# A minibinder for a bacterial PIN domain, change by change

Our target was a bacterial PIN domain-containing protein.

Target sequence: MVEYPFKVICDTSIYIPFINQGIAHPAIFDEAVTPVLYMSSVVLSELYSGAHDNRSIKLLDKIYYTFQDLGRLIVPNDSDWRQTGGIIAKLKKKYGFEAKYLARIQNDILIACSARKIGAFIVTQNKKDFQRIKEFVDFRIYYL

Starting minibinder: MSYYIKFDDDDDDDDDDDLEIIVVLLAFYVDPDEKNKKYLEKKFKKLYKKVEKKNKKSPYFKNFKKFYKKFKRLQ

The predicted pose of the binder on its target:
Amino acid sequence: MVEYPFKVICDTSIYIPFINQGIAHPAIFDEAVTPVLYMSSVVLSELYSGAHDNRSIKLLDKIYYTFQDLGRLIVPNDSDWRQTGGIIAKLKKKYGFEAKYLARIQNDILIACSARKIGAFIVTQNKKDFQRIKEFVDFRIYYL
Amino acid sequence: MSYYIKFDDDDDDDDDDDLEIIVVLLAFYVDPDEKNKKYLEKKFKKLYKKVEKKNKKSPYFKNFKKFYKKFKRLQ
Repeated sequence: MVEYPFKVICDTSIYIPFINQGIAHPAIFDEAVTPVLYMSSVVLSELYSGAHDNRSIKLLDKIYYTFQDLGRLIVPNDSDWRQTGGIIAKLKKKYGFEAKYLARIQNDILIACSARKIGAFIVTQNKKDFQRIKEFVDFRIYYL
Repeated sequence: MSYYIKFDDDDDDDDDDDLEIIVVLLAFYVDPDEKNKKYLEKKFKKLYKKVEKKNKKSPYFKNFKKFYKKFKRLQ
């Protein structure tokens, strides 16, 4: 039986503890497995929004170019944005969420759409939001 | 939620070893073709010897050592 490597997209909640404190999530630093790590451009945007000194920006630049040069940077296309809008409408209809919450979860929906497109597992500290999105788009969440 | 990145608050060395450790660790989990493997091997060995020789305490080096041993075993 042939084992295929699995694809992983980590959201911002995984990268911040790793960058700030060296806290390594087992799904990406487990010695038993070697996943194929993809970077979401949406996650990258969130990381840059939190970088306020030259050393942090220098790190993010090197991360950006590494993923770009290796062909592992995922950018949402027009279809992903269209689907995201549709999922927001469904969440609003089903749960009556306020506009503030829906605007906040938009990035998570874009990340989930990217995960579906490439067959990746999402690794996150915020499983609840992704589980709610999973009601409307079929993607995989890494459970640890 | 506000995102705050604070990388290596203690600016203790100009050669940015912690920065390179993070980049190499992340790149290692890209499933590279044969050319990328050879490049990463060279870079990995060089960085590991440099950091080990300094005997520097780094929150990132522990993960790097663990995966360097895994990398050698796969050779």

Every structure and binding outcome here was predicted by computer rather than measured.

## 1. Positions 6 and 31

With histidine in place of the binder's Lys6 and serine in place of Asp31, predicted affinity was maintained. Position 6 still hydrogen-bonded to target Asn20 through its backbone, which probably made the side chain secondary. Position 31 left target Val36. The starting design remained the current lead.

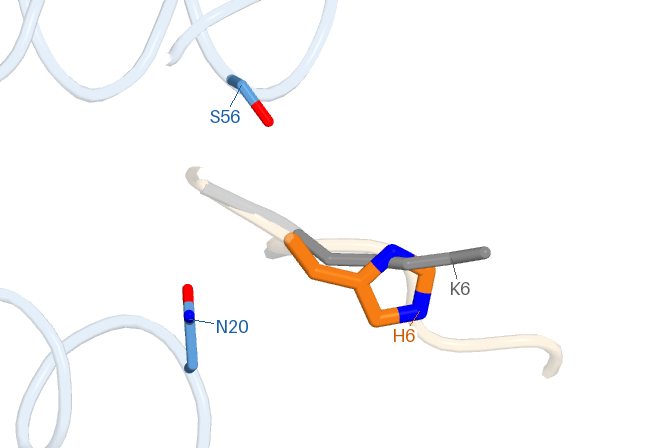
Histidine (orange) in place of Lys6 (gray), with target Asn20 and Ser56 (blue). These views use one predicted model apiece and draw its polar contacts as dashes; the description keeps to bonds found in a majority of the models.

## 2. Positions 19 and 60

Isoleucine in place of Leu19, with histidine in place of Tyr60, amounted to a large predicted improvement. The isoleucine lay against target Lys58, Leu59 and Lys62, as leucine had. His60 kept a hydrogen bond to the backbone of target Ile19 and now rested on that residue instead of Gly22. These modest shifts hardly explained the gain, and neither change was tested alone. This became the current lead.

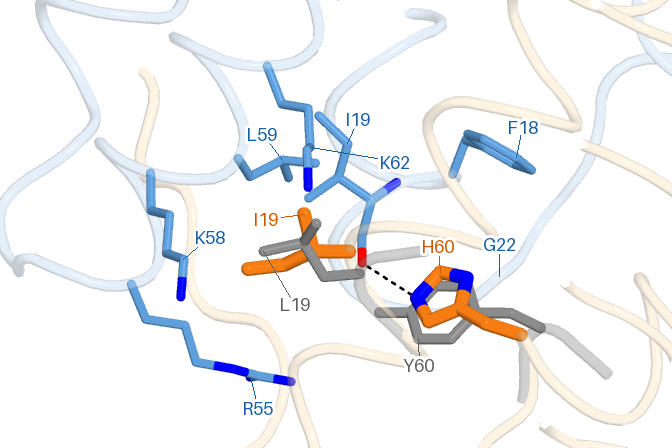
Isoleucine in place of Leu19 and histidine in place of Tyr60, with target Ile19, Gly22, Lys58, Leu59 and Lys62.

## 3. Positions 12, 16 and 44

Glutamate in place of both Asp12 and Asp16, plus methionine in place of Phe44, spared modelled affinity. Glu16, still acidic, preserved the salt bridge to target Lys58, and the other positions made no lasting target contact. Nothing was carried forward.

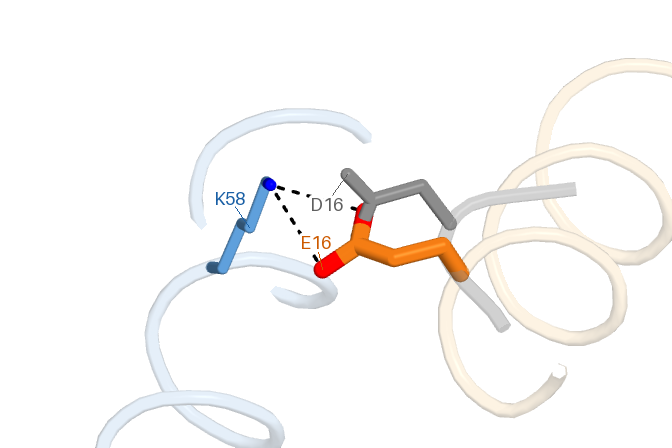
Glutamate in place of Asp16, with target Lys58.

## 4. Positions 27 and 30

Our model suggested that glutamine in place of Ala27, with alanine in place of Val30, enhanced recognition. The longer Gln27 reached target Thr66. Position 30 moved from target Thr34 to Phe67 and took over position 27's backbone hydrogen bond to target Arg72. Binder Tyr29 regained a backbone pairing with target Leu37, so perhaps the helix end sat better. Both changes entered the current lead.

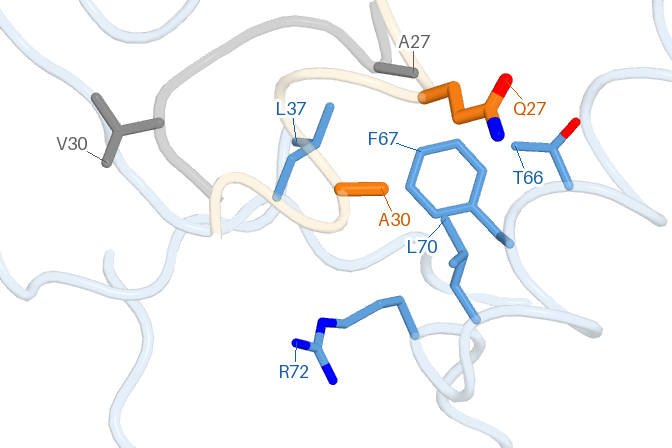
Glutamine in place of Ala27 and alanine in place of Val30, overlaid in the new pose, with target Thr66, Phe67 and Arg72.

## 5. Positions 6, 12 and 31

The mutant with histidine in place of Lys6, glutamate in place of Asp12 and serine in place of Asp31 was predicted to be affinity-enhancing. His6 retained its backbone bond to target Asn20, while Glu12's backbone and binder Asp15's charge engaged target Arg55. Ser31 stayed on target Leu70, giving up a salt bridge to Arg72. All three had appeared in neutral mutants, so combination or context probably mattered. This became the current lead.

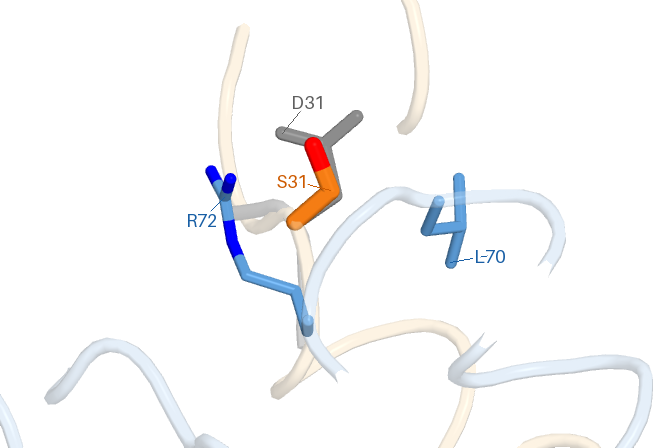
Serine in place of Asp31, with target Leu70 and Arg72.

## 6. Positions 16, 64 and 72

With glutamate in place of Asp16 and leucine in place of both Phe64 and Lys72, computed affinity decreased sharply. Position 16 kept its salt bridge to target Lys58 but lost Arg55. Neither Phe64 nor Lys72 had steadily touched the target, though Phe64 may have supported the binder's fold. The current lead stood.

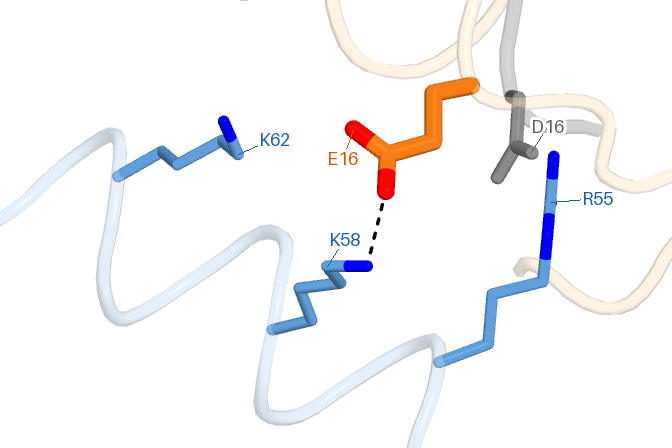
Glutamate in place of Asp16, with target Arg55, Lys58 and Lys62.

## 7. Positions 16, 25 and 52

Glutamate in place of Asp16, valine in place of Leu25 and lysine in place of Glu52 added up to a predicted setback. Position 16 kept its salt bridges, and position 52 stayed off the interface. The shorter Val25 touched target Phe29 but no longer Phe18, a plausible cost. None was kept.

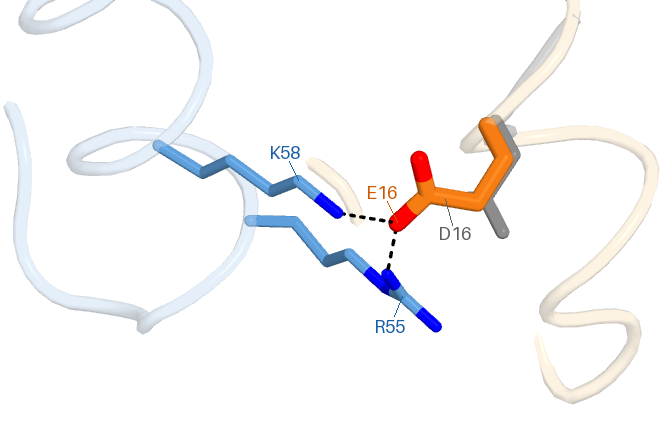
Glutamate in place of Asp16, with target Arg55 and Lys58.

## 8. Positions 12, 25 and 59

Tyrosine in place of Glu12, methionine in place of Leu25 and glutamine in place of Pro59 compromised predicted affinity. Gln59 preserved contact with target Gln21 and Gly22, but Tyr12 lost the backbone bond to target Arg55, and Met25 lost target Phe18. Either loss could have contributed, and the mutant was dropped.

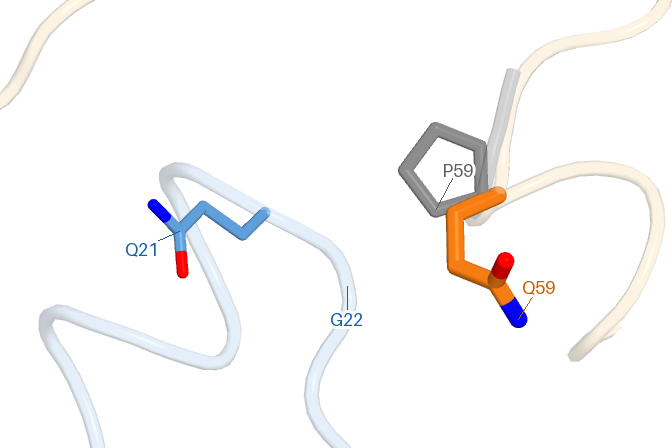
Glutamine in place of Pro59, with target Gln21 and Gly22.

## 9. Positions 16 and 35

Our model suggested that glutamate in place of Asp16, with glycine in place of Lys35, hindered recognition. Glu16 paired with target Lys58 but no longer Arg55. Position 35 lay outside the interface, although flexible glycine might have loosened the binder's second helix. Neither was retained.

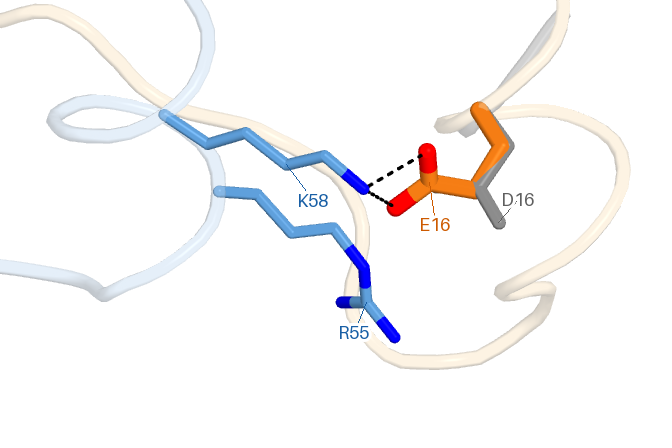
Glutamate in place of Asp16, alongside target Arg55 and Lys58.

## 10. Positions 5, 12 and 15

The mutant with alanine in place of Ile5, leucine in place of Glu12 and glutamate in place of Asp15 was modelled as affinity-preserving. Position 5 surrendered hydrophobic contacts with target Ile16, Ile19, Leu47 and Leu60, but the binder's first residues found new contacts at target Asn20 and His52, perhaps compensating. Positions 12 and 15 still held target Arg55. The current lead was unchanged.

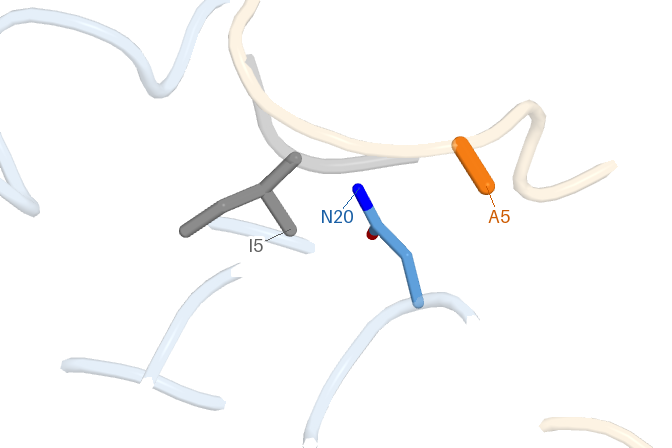
Alanine in place of Ile5, overlaid in the new pose, with target Asn20.

## 11. Positions 24, 25 and 54

With leucine in place of Val24, tyrosine in place of Leu25 and arginine in place of Lys54, expected affinity decreased greatly. Only position 25 steadily touched the target, and it still met Phe18 and Phe29 there. Binder Tyr29 lost target Phe29, so the bulkier ring may have crowded its neighbour. The mutant was discarded.

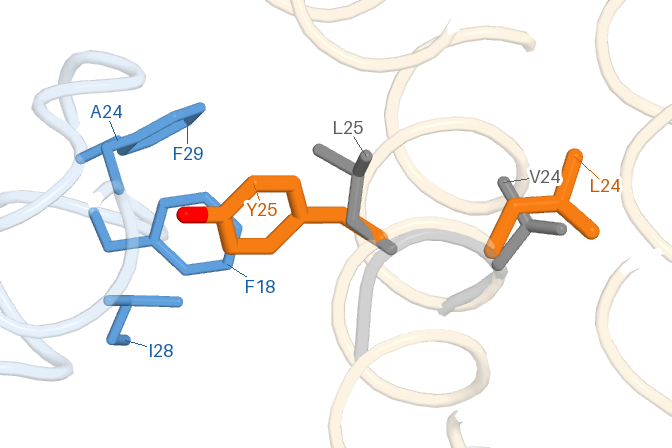
Leucine in place of Val24 and tyrosine in place of Leu25, with target Phe18, Ala24, Ile28 and Phe29.

## 12. Positions 16 and 26

For glutamine in place of Asp16 with phenylalanine in place of Leu26, the prediction was a setback. Uncharged Gln16 forfeited the salt bridges to target Arg55 and Lys58. Phe26 kept leucine's target partners, Tyr15, Phe18, Ile63 and Phe67, and added Leu37, though its rigid ring may have fitted less comfortably. Neither went forward.

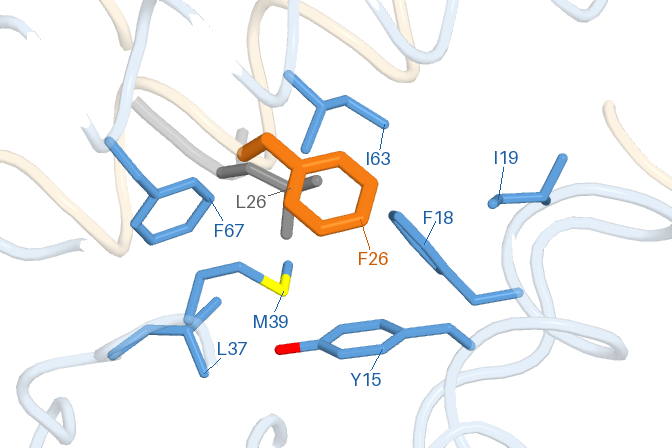
Phenylalanine in place of Leu26, with target Tyr15, Phe18, Leu37, Ile63 and Phe67.

## 13. Positions 32 and 71

Alanine in place of Pro32, with leucine in place of Phe71, compromised computed affinity. Proline had rested against target Thr34 and Val36, possibly stiffening its own loop, whereas alanine only grazed target Arg72. Position 71 made no lasting target contact either way. The current lead stayed.

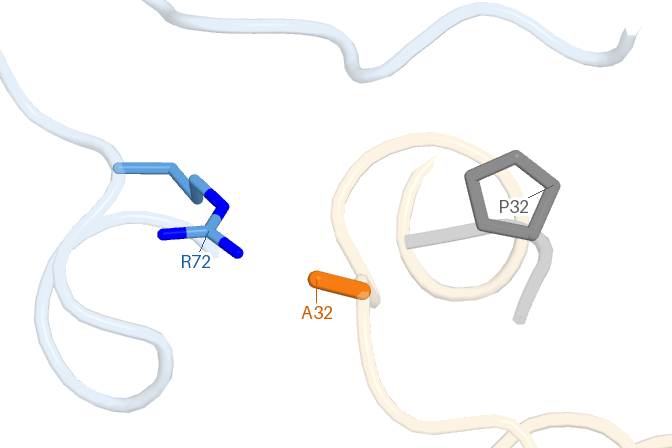
Alanine in place of Pro32, overlaid in the new pose, with target Arg72.

## 14. Positions 15 and 66

Our model suggested that tryptophan in place of Asp15, with asparagine in place of Lys66, hindered recognition. Trp15 still leaned on target Arg55 but could not pair with its charge, a likely cost. Position 66 went from brushing target Glu31 to contacting Phe29. Both were dropped.

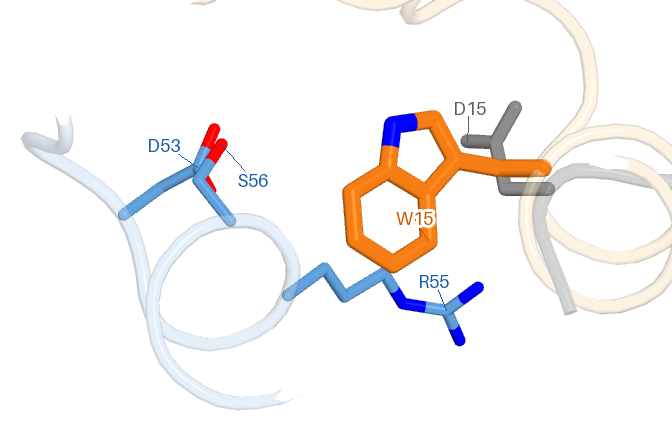
Tryptophan in place of Asp15, with target Asp53, Arg55 and Ser56.

## 15. Positions 16 and 73

The mutant with glutamine in place of Asp16 and lysine in place of Arg73 was predicted to be affinity-preserving. Gln16 traded salt bridges for a hydrogen bond to target Lys58, and position 73 lost its bridge to target Glu31. Those charge pairs looked dispensable, which cast suspicion on Phe26 in mutant 12. The current lead stood.

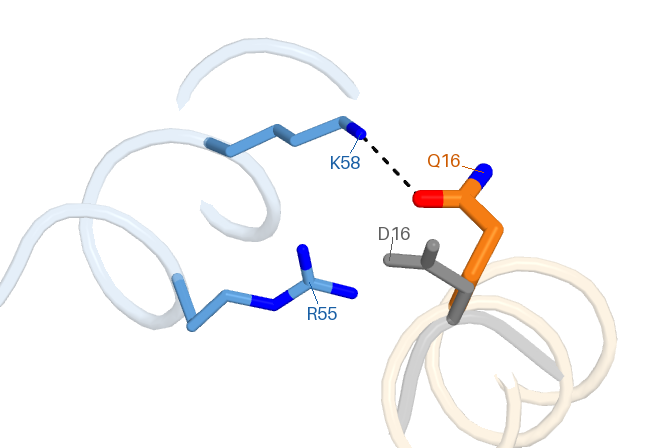
Glutamine in place of Asp16, with target Arg55 and Lys58.

## 16. Positions 3 and 6

With lysine in place of Tyr3 and tyrosine in place of His6, modelled affinity was maintained. Position 3 left target Thr12 and Glu46, merely skimming Ile16 and Gly50. Tyr6 kept the backbone bond to target Asn20 and also lay against it, perhaps offsetting that loss. Neither was adopted.

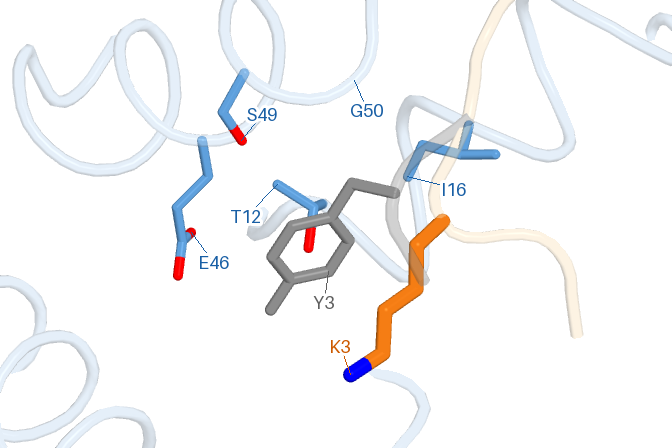
Lysine in place of Tyr3, with target Thr12, Ile16, Glu46 and Gly50.

## 17. Positions 28 and 29

Serine in place of Phe28, with glutamine in place of Tyr29, came out as a predicted setback. Ser28 lost target Thr34. Gln29 kept the backbone pairing with target Leu37 but lost Thr34 and Pro35, suggesting that aromatic rings covered this patch better. The current lead remained.

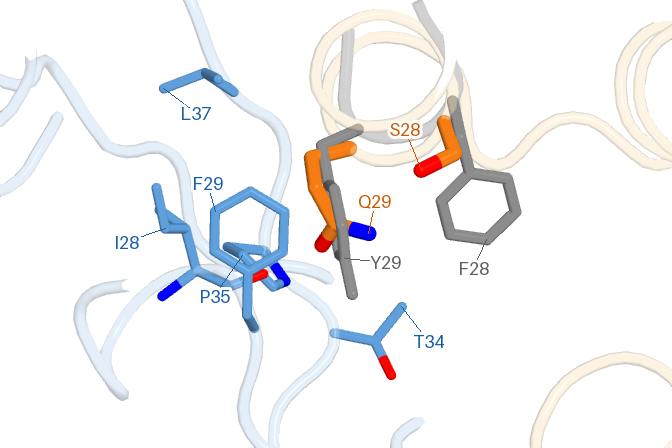
Serine in place of Phe28 and glutamine in place of Tyr29, with target Thr34, Pro35 and Leu37.

## 18. Positions 30 and 63

Threonine in place of Ala30, with serine in place of Asn63, severely compromised predicted affinity. Ser63 preserved the hydrogen bond to target Gly22's backbone, while Thr30 kept target Phe67 and added Leu37. The contacts offered no clear explanation, though branched threonine, like the original valine, may have suited this helix end poorly. Neither was kept.

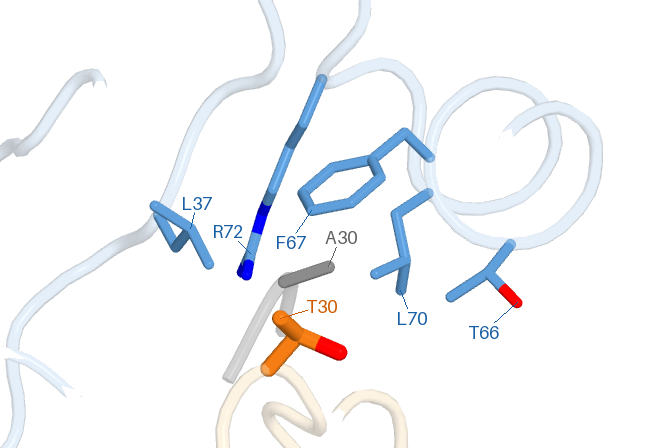
Threonine in place of Ala30, with target Leu37, Phe67 and Arg72.

## What this target wanted

That left mutant 5 as our best design, predicted to bind far better than the start.

Final sequence: MSYYIHFDDDDEDDDDDDIEIIVVLLQFYASPDEKNKKYLEKKFKKLYKKVEKKNKKSPHFKNFKKFYKKFKRLQ

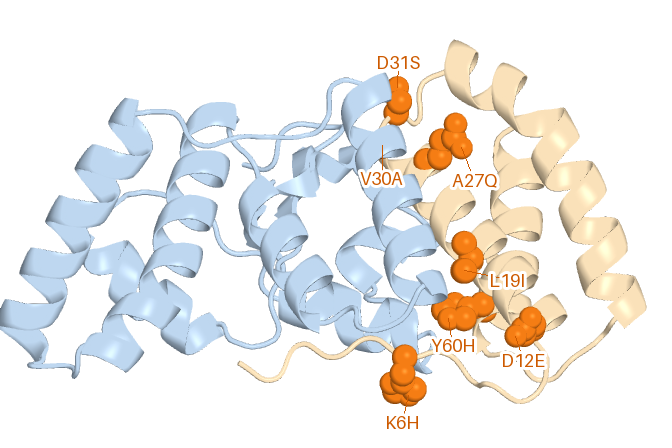
The final complex, with the target pale blue, the binder pale orange and changed side chains as orange spheres.

So what did the predictions favor? Changes always came in groups, so preferences at single positions were inferences. At the centre was a hydrophobic helix face, with binder Ile22, Leu25 and Leu26 around target Phe18, and aromatic Phe28 and Tyr29, plus Pro32, over target Thr34.

The largest predicted gain paired binder Ile19, on target Leu59, with His60, on target Ile19. Further gains came with polar Gln27 and small Ala30 together, then His6, Glu12 and Ser31 together. An acid at binder position 15 appeared to suit target Arg55, while positions 3, 5 and 6 tolerated substitution.

The predictions argued against mutants that replaced the binder's Leu25, enlarged Leu26 or Ala30, neutralized Asp15, or removed the rings at 28, 29 and 32. They also suggested care away from the interface, where Lys35, Phe64 and Phe71 may have held the binder in shape.